Biochemist: A glutamate on a target strand sits among hydrogen-bonding side chains of our nanobody. The target is an FHA domain-containing protein from Nocardioides, possibly just one domain of it.

Target: MSALVVEVDGRVLRLEGKQVYRIGRAIEADVVLTAGSVSRQHAELQASDYGWVLVDNGSQFGTYVDDERVTEYPIERRVTVRCGPPAPGATLAIIPAEEYDVAAATPVAPAAPPATASSPAAPSYVV

Starting nanobody: QVQLVESGGGLVQAGGSLRLSCAASGRTFDIRYMAWFRQAPGKEREFVAAVSFLGNTNYADSVKGRFTISRDNAKNTVFLQMNSLKPEDTAVYYCAAARRYVDAYRESSYDYWGQGTQVTVSS

Structural biologist: That is Glu72, numbering each chain sequentially, without antibody conventions. Binder Tyr33, Ser52 and Asn56 hydrogen-bond to it. CDR2 also covers target Tyr50, Val53 and Pro74, while CDR3 follows the stretch from Glu68 to Pro74. Every structure is computed, and every outcome comes from comparing predicted interfaces, not from measurement.

Biochemist: What do p.Arg100Ser and p.Tyr101Ile do in CDR3?

Structural biologist: The variant is predicted to bind far worse. In the parent, our best design so far, Arg100 forms a salt bridge with target Glu68, and Tyr101 lies against target Glu72 and Pro74. Charge and ring both go, and the variant cannot be reliably placed.

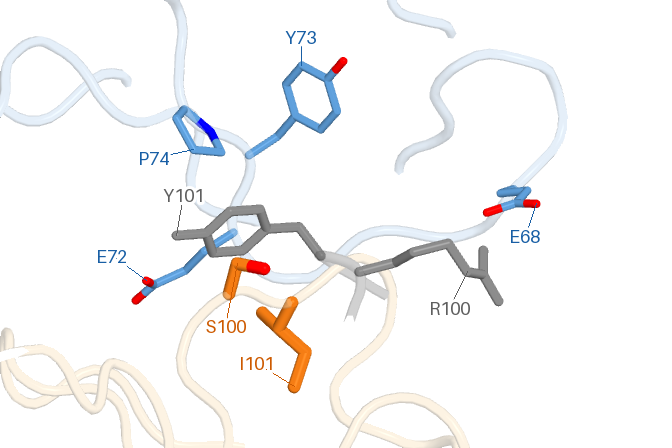
Binder p.Arg100Ser and p.Tyr101Ile, with old side chains gray, new ones orange, and target Glu68, Glu72, Tyr73 and Pro74 blue. Throughout, dashed lines are the polar contacts of just the one model drawn; some don't hold up in repeat predictions, and the text doesn't count them.

Biochemist: And p.Arg100Lys with p.Asp103Phe?

Structural biologist: Predicted binding is far worse, with an uncertain pose. Lysine keeps the charge but shortens the reach. Binder Asp103 bonds backbone to backbone with target Arg69, a pairing phenylalanine might disturb.

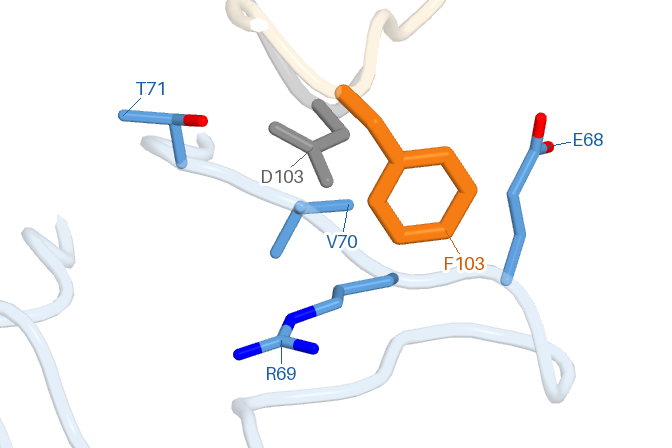
Binder p.Asp103Phe, overlaid on the parent's pose, near target Glu68 to Thr71.

Biochemist: What about p.Arg100Tyr with p.Asp103Ser?

Structural biologist: This too is predicted to bind far worse, without a dependable pose. Tyrosine cannot form the salt bridge and serine may alter the loop's shape, but their effects cannot be separated.

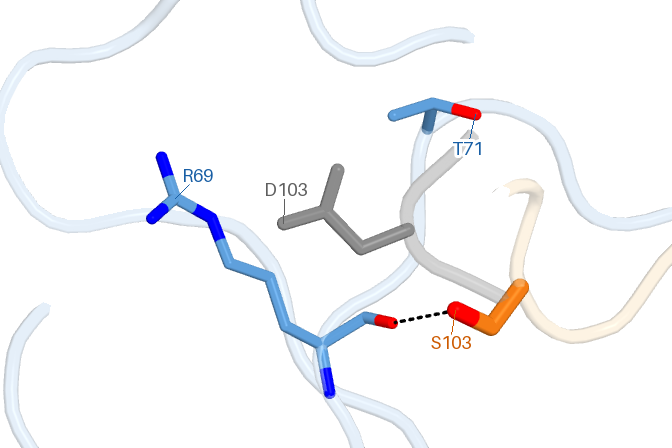
Binder p.Asp103Ser beside target Arg69 and Thr71.

Biochemist: How do p.Asn56His and p.Tyr101His fare?

Structural biologist: Far worse, by prediction. Both original residues touch target Glu72. Histidines may match neither the amide's geometry nor the tyrosine's surface, though the new contacts are unresolved.

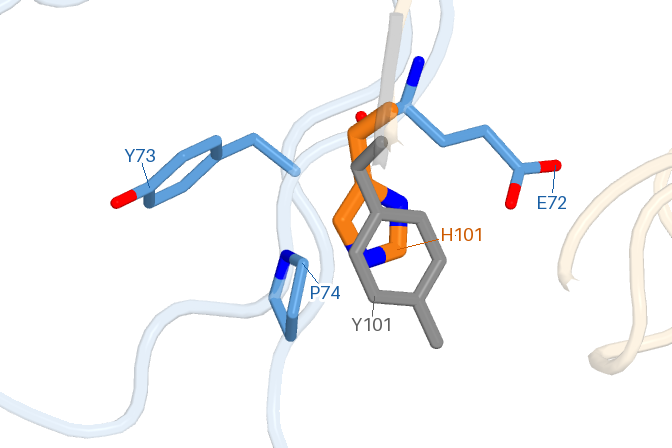
Binder p.Tyr101His with target Glu72, Tyr73 and Pro74.

Biochemist: What does p.Ser52Ala do alone?

Structural biologist: It is predicted to bind far worse, and no clear pose emerges. This CDR2 substitution removes only the hydroxyl that bonds to target Glu72, suggesting that this bond anchors the interface.

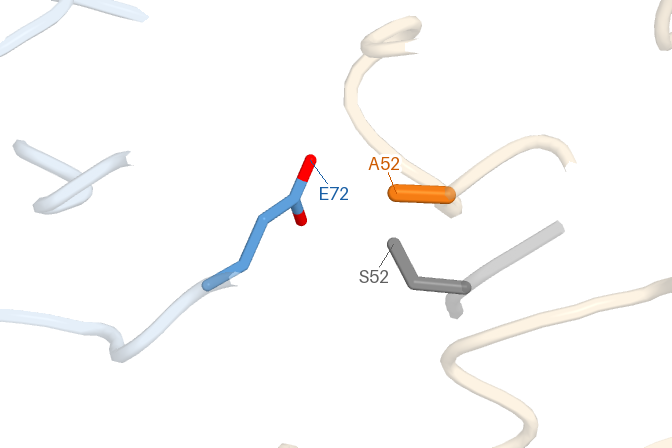
Binder p.Ser52Ala beside target Glu72.

Biochemist: And p.Tyr101Trp?

Structural biologist: That variant is predicted to bind better and becomes the parent. Tryptophan keeps tyrosine's contacts with target Glu72 and Pro74 and adds Tyr73. Its broader ring probably covers this strand more fully.

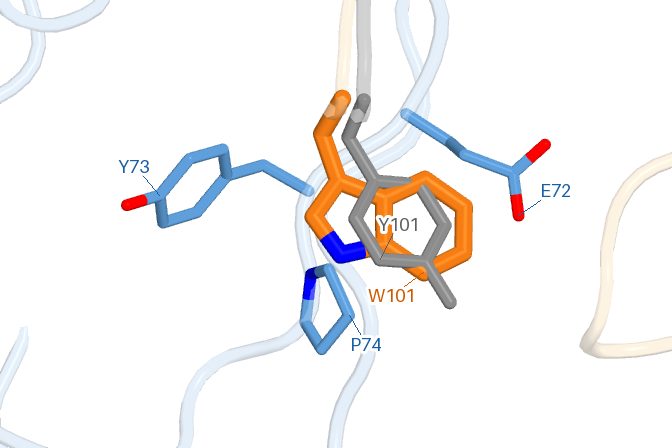
Binder p.Tyr101Trp with target Glu72, Tyr73 and Pro74.

Biochemist: What comes of p.Tyr33Trp with p.Ala104Ile?

Structural biologist: Much worse predicted binding, and no trustworthy placement. Tryptophan lacks the hydroxyl that CDR1's Tyr33 offers target Glu72. Binder Ala104 rests on target Thr71 and bonds to it through its own backbone, so isoleucine may crowd that approach.

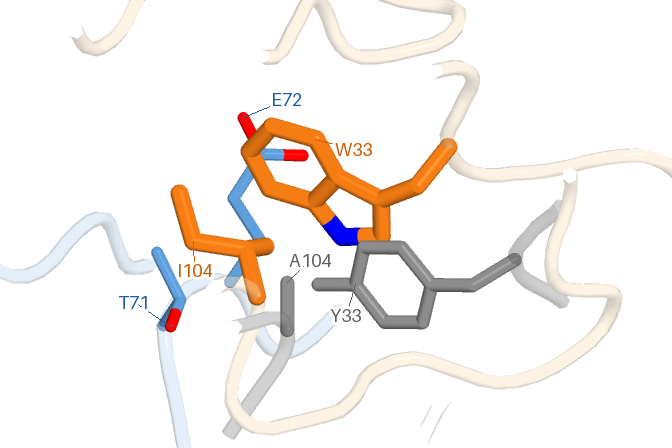
Binder p.Tyr33Trp and p.Ala104Ile near target Thr71 and Glu72.

Biochemist: How about p.Phe29Ser with p.Leu54Phe?

Structural biologist: The pair is predicted to bind better, and both are carried forward. In this parent Leu54 touches only target Val53, whereas phenylalanine spans Tyr50, Val53 and Pro74. Binder Asn56 gains a hydrogen bond to target Gln46, while Tyr33 loses its bond to the Glu72 side chain. Fuller hydrophobic coverage is a plausible cause, but position 29, though without steady target contact, could contribute.

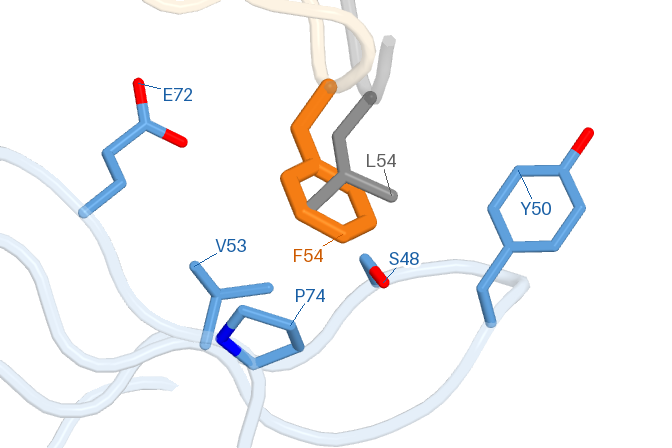
Binder p.Leu54Phe among target Tyr50, Val53 and Pro74.

Biochemist: What happens with p.Ala104Tyr?

Structural biologist: Binding is predicted to be far worse. The variant has no reliable pose, but alanine's close fit against target Thr71 suggests there is no room for a ring.

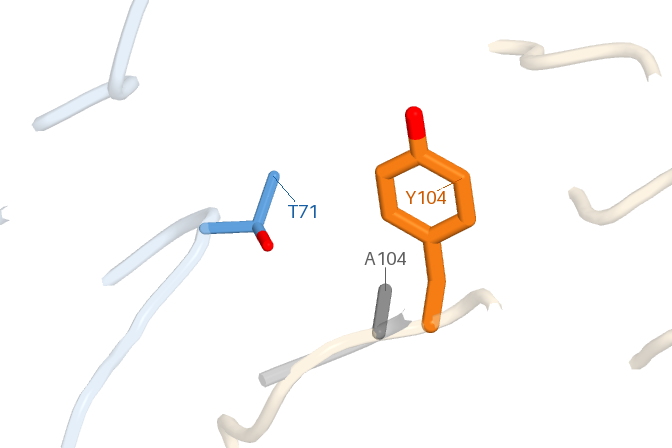
Binder p.Ala104Tyr beside target Thr71.

Biochemist: And p.Tyr33Pro with p.Ala104Thr?

Structural biologist: It is predicted to bind far worse, again with unclear placement. Proline cannot reproduce Tyr33's packing on target Glu72 or its bond to that residue's backbone, and branched threonine may crowd target Thr71. Either could be responsible.

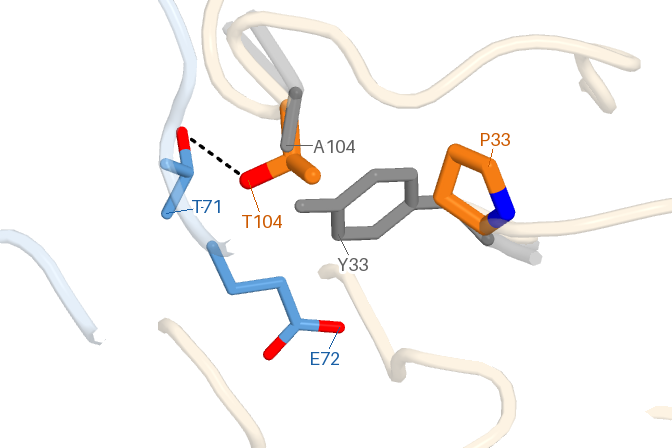
Binder p.Tyr33Pro and p.Ala104Thr near target Thr71 and Glu72.

Biochemist: What of p.Arg100Glu with p.Tyr105Arg?

Structural biologist: This one is predicted to bind worse. Position 100 loses its salt bridge to target Glu68, which glutamate may repel, and position 105 stops grazing target Thr71. Binder Arg106 now pairs with Glu68, perhaps limiting the damage, but Asn56 loses its bond to target Gln46.

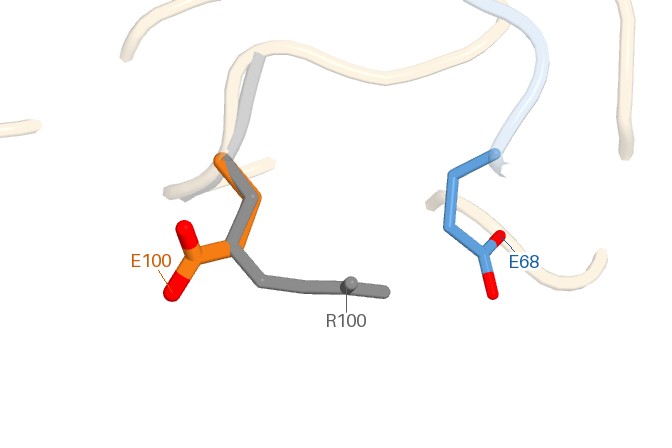
Binder p.Arg100Glu beside target Glu68.

Biochemist: How does p.Phe54Ile with p.Tyr105Asn compare?

Structural biologist: Predicted binding is worse. Isoleucine still touches target Tyr50, Val53 and Pro74, though perhaps less fully than a flat ring, and the light contact between position 105 and target Thr71 disappears. Binder Asn56 lets go of target Gln46, and Tyr33 shifts its bond from Glu72's backbone to its side chain.

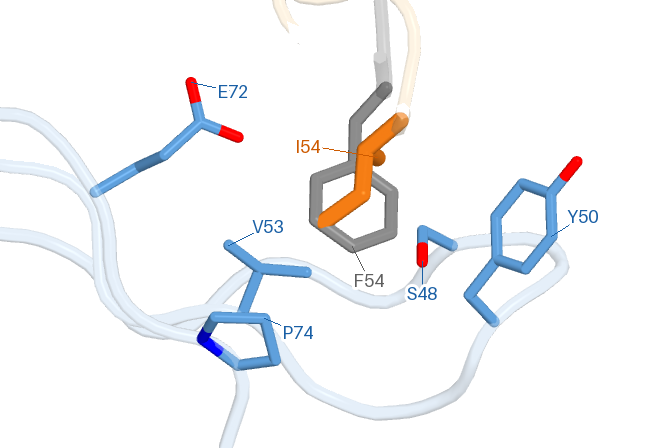
Binder p.Phe54Ile among target Tyr50, Val53 and Pro74.

Biochemist: And p.Phe54Gln by itself?

Structural biologist: It is predicted to bind far worse. Glutamine hydrogen-bonds to target Ser48 and still touches Val53, but abandons Tyr50 and Pro74. Binder Asn56 also loses target Gln46. A new polar bond apparently cannot replace the hydrophobic coverage.

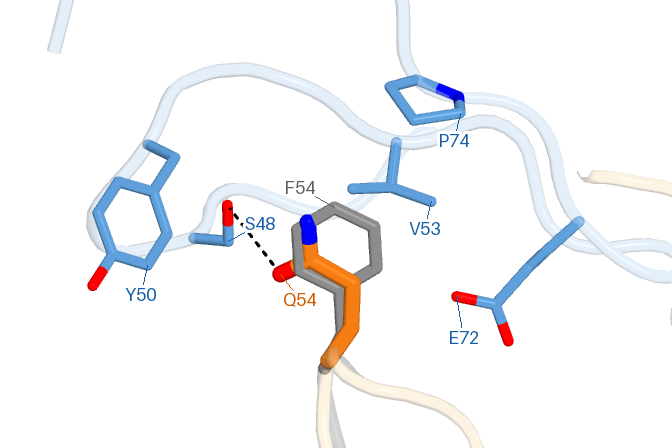
Binder p.Phe54Gln among target Ser48, Tyr50, Val53 and Pro74.

Biochemist: What does p.Ser52Ala do in the current parent?

Structural biologist: Once more, predicted binding is far worse. This time there is a pose, in which alanine only brushes target Glu72. Binder Tyr33 gains a bond to that glutamate, yet apparently cannot stand in for the serine hydroxyl.

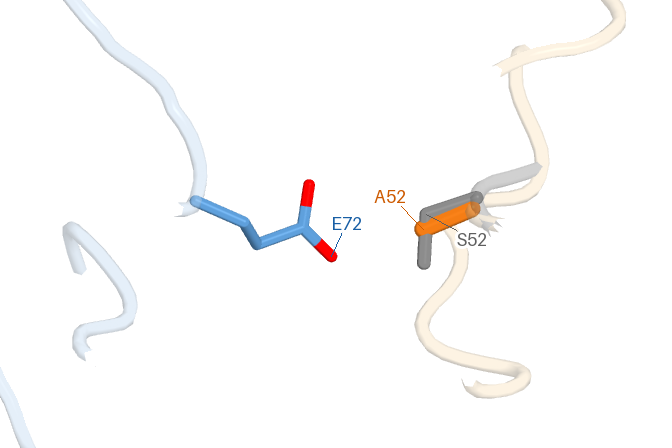
Binder p.Ser52Ala with target Glu72.

Biochemist: What about p.Ala98Leu with p.Ser109Asn?

Structural biologist: The variant is predicted to bind better and becomes the parent. Neither CDR3 position steadily touches the target, before or after. Binder Val102 trades its backbone bond with target Thr71 for packing against Glu68. The loop may settle differently, but the contacts do not explain the gain.

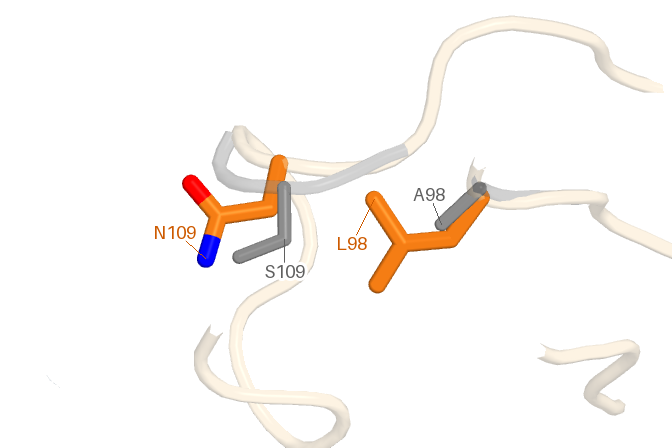
Binder p.Ala98Leu and p.Ser109Asn, with no target residue close enough to draw.

Biochemist: And p.Ser52Tyr with p.Ala104Val?

Structural biologist: That is predicted to bind far worse, with no convincing pose. Both substitutions enlarge small residues that meet the target, at Glu72 and Thr71 respectively, so crowding is plausible at either site.

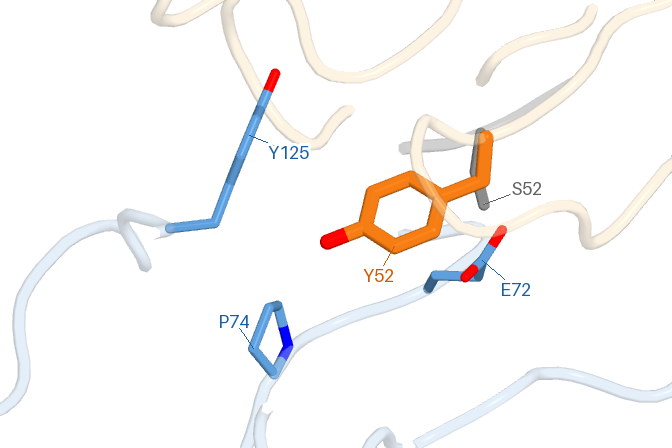
Binder p.Ser52Tyr, overlaid on the parent's pose, near target Glu72, Pro74 and Tyr125.

Biochemist: Which design comes out best overall?

Structural biologist: The one carrying p.Phe29Ser, p.Leu54Phe, p.Ala98Leu, p.Tyr101Trp and p.Ser109Asn. It is predicted to bind far better than the start, with a confidently modelled interface.

Its sequence: QVQLVESGGGLVQAGGSLRLSCAASGRTSDIRYMAWFRQAPGKEREFVAAVSFFGNTNYADSVKGRFTISRDNAKNTVFLQMNSLKPEDTAVYYCAALRRWVDAYRESNYDYWGQGTQVTVSS

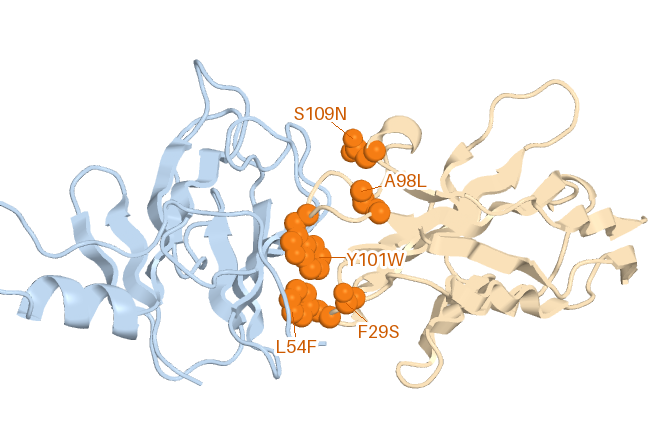
The final complex, with the target pale blue, the binder pale orange and side chains that differ from the start as orange spheres.

Biochemist: So what does this target want from a binder?

Structural biologist: The predictions favor hydrogen-bond donors around target Glu72, most clearly the small hydroxyl of binder Ser52, accompanied by Tyr33 and Asn56. They also favor broad aromatic rings: binder Trp101 along target Glu72 to Pro74, and Phe54 across target Tyr50, Val53 and Pro74.

In CDR3, they favor keeping Ala104 small against target Thr71, beside the backbone pairing of Asp103 with target Arg69. Binder Arg100 is less certain, since it never changes alone and its salt bridge is absent from the final interface. The clearest things to avoid are removing the hydroxyl at 52, putting polar glutamine at 54 and placing a bulky ring at 104.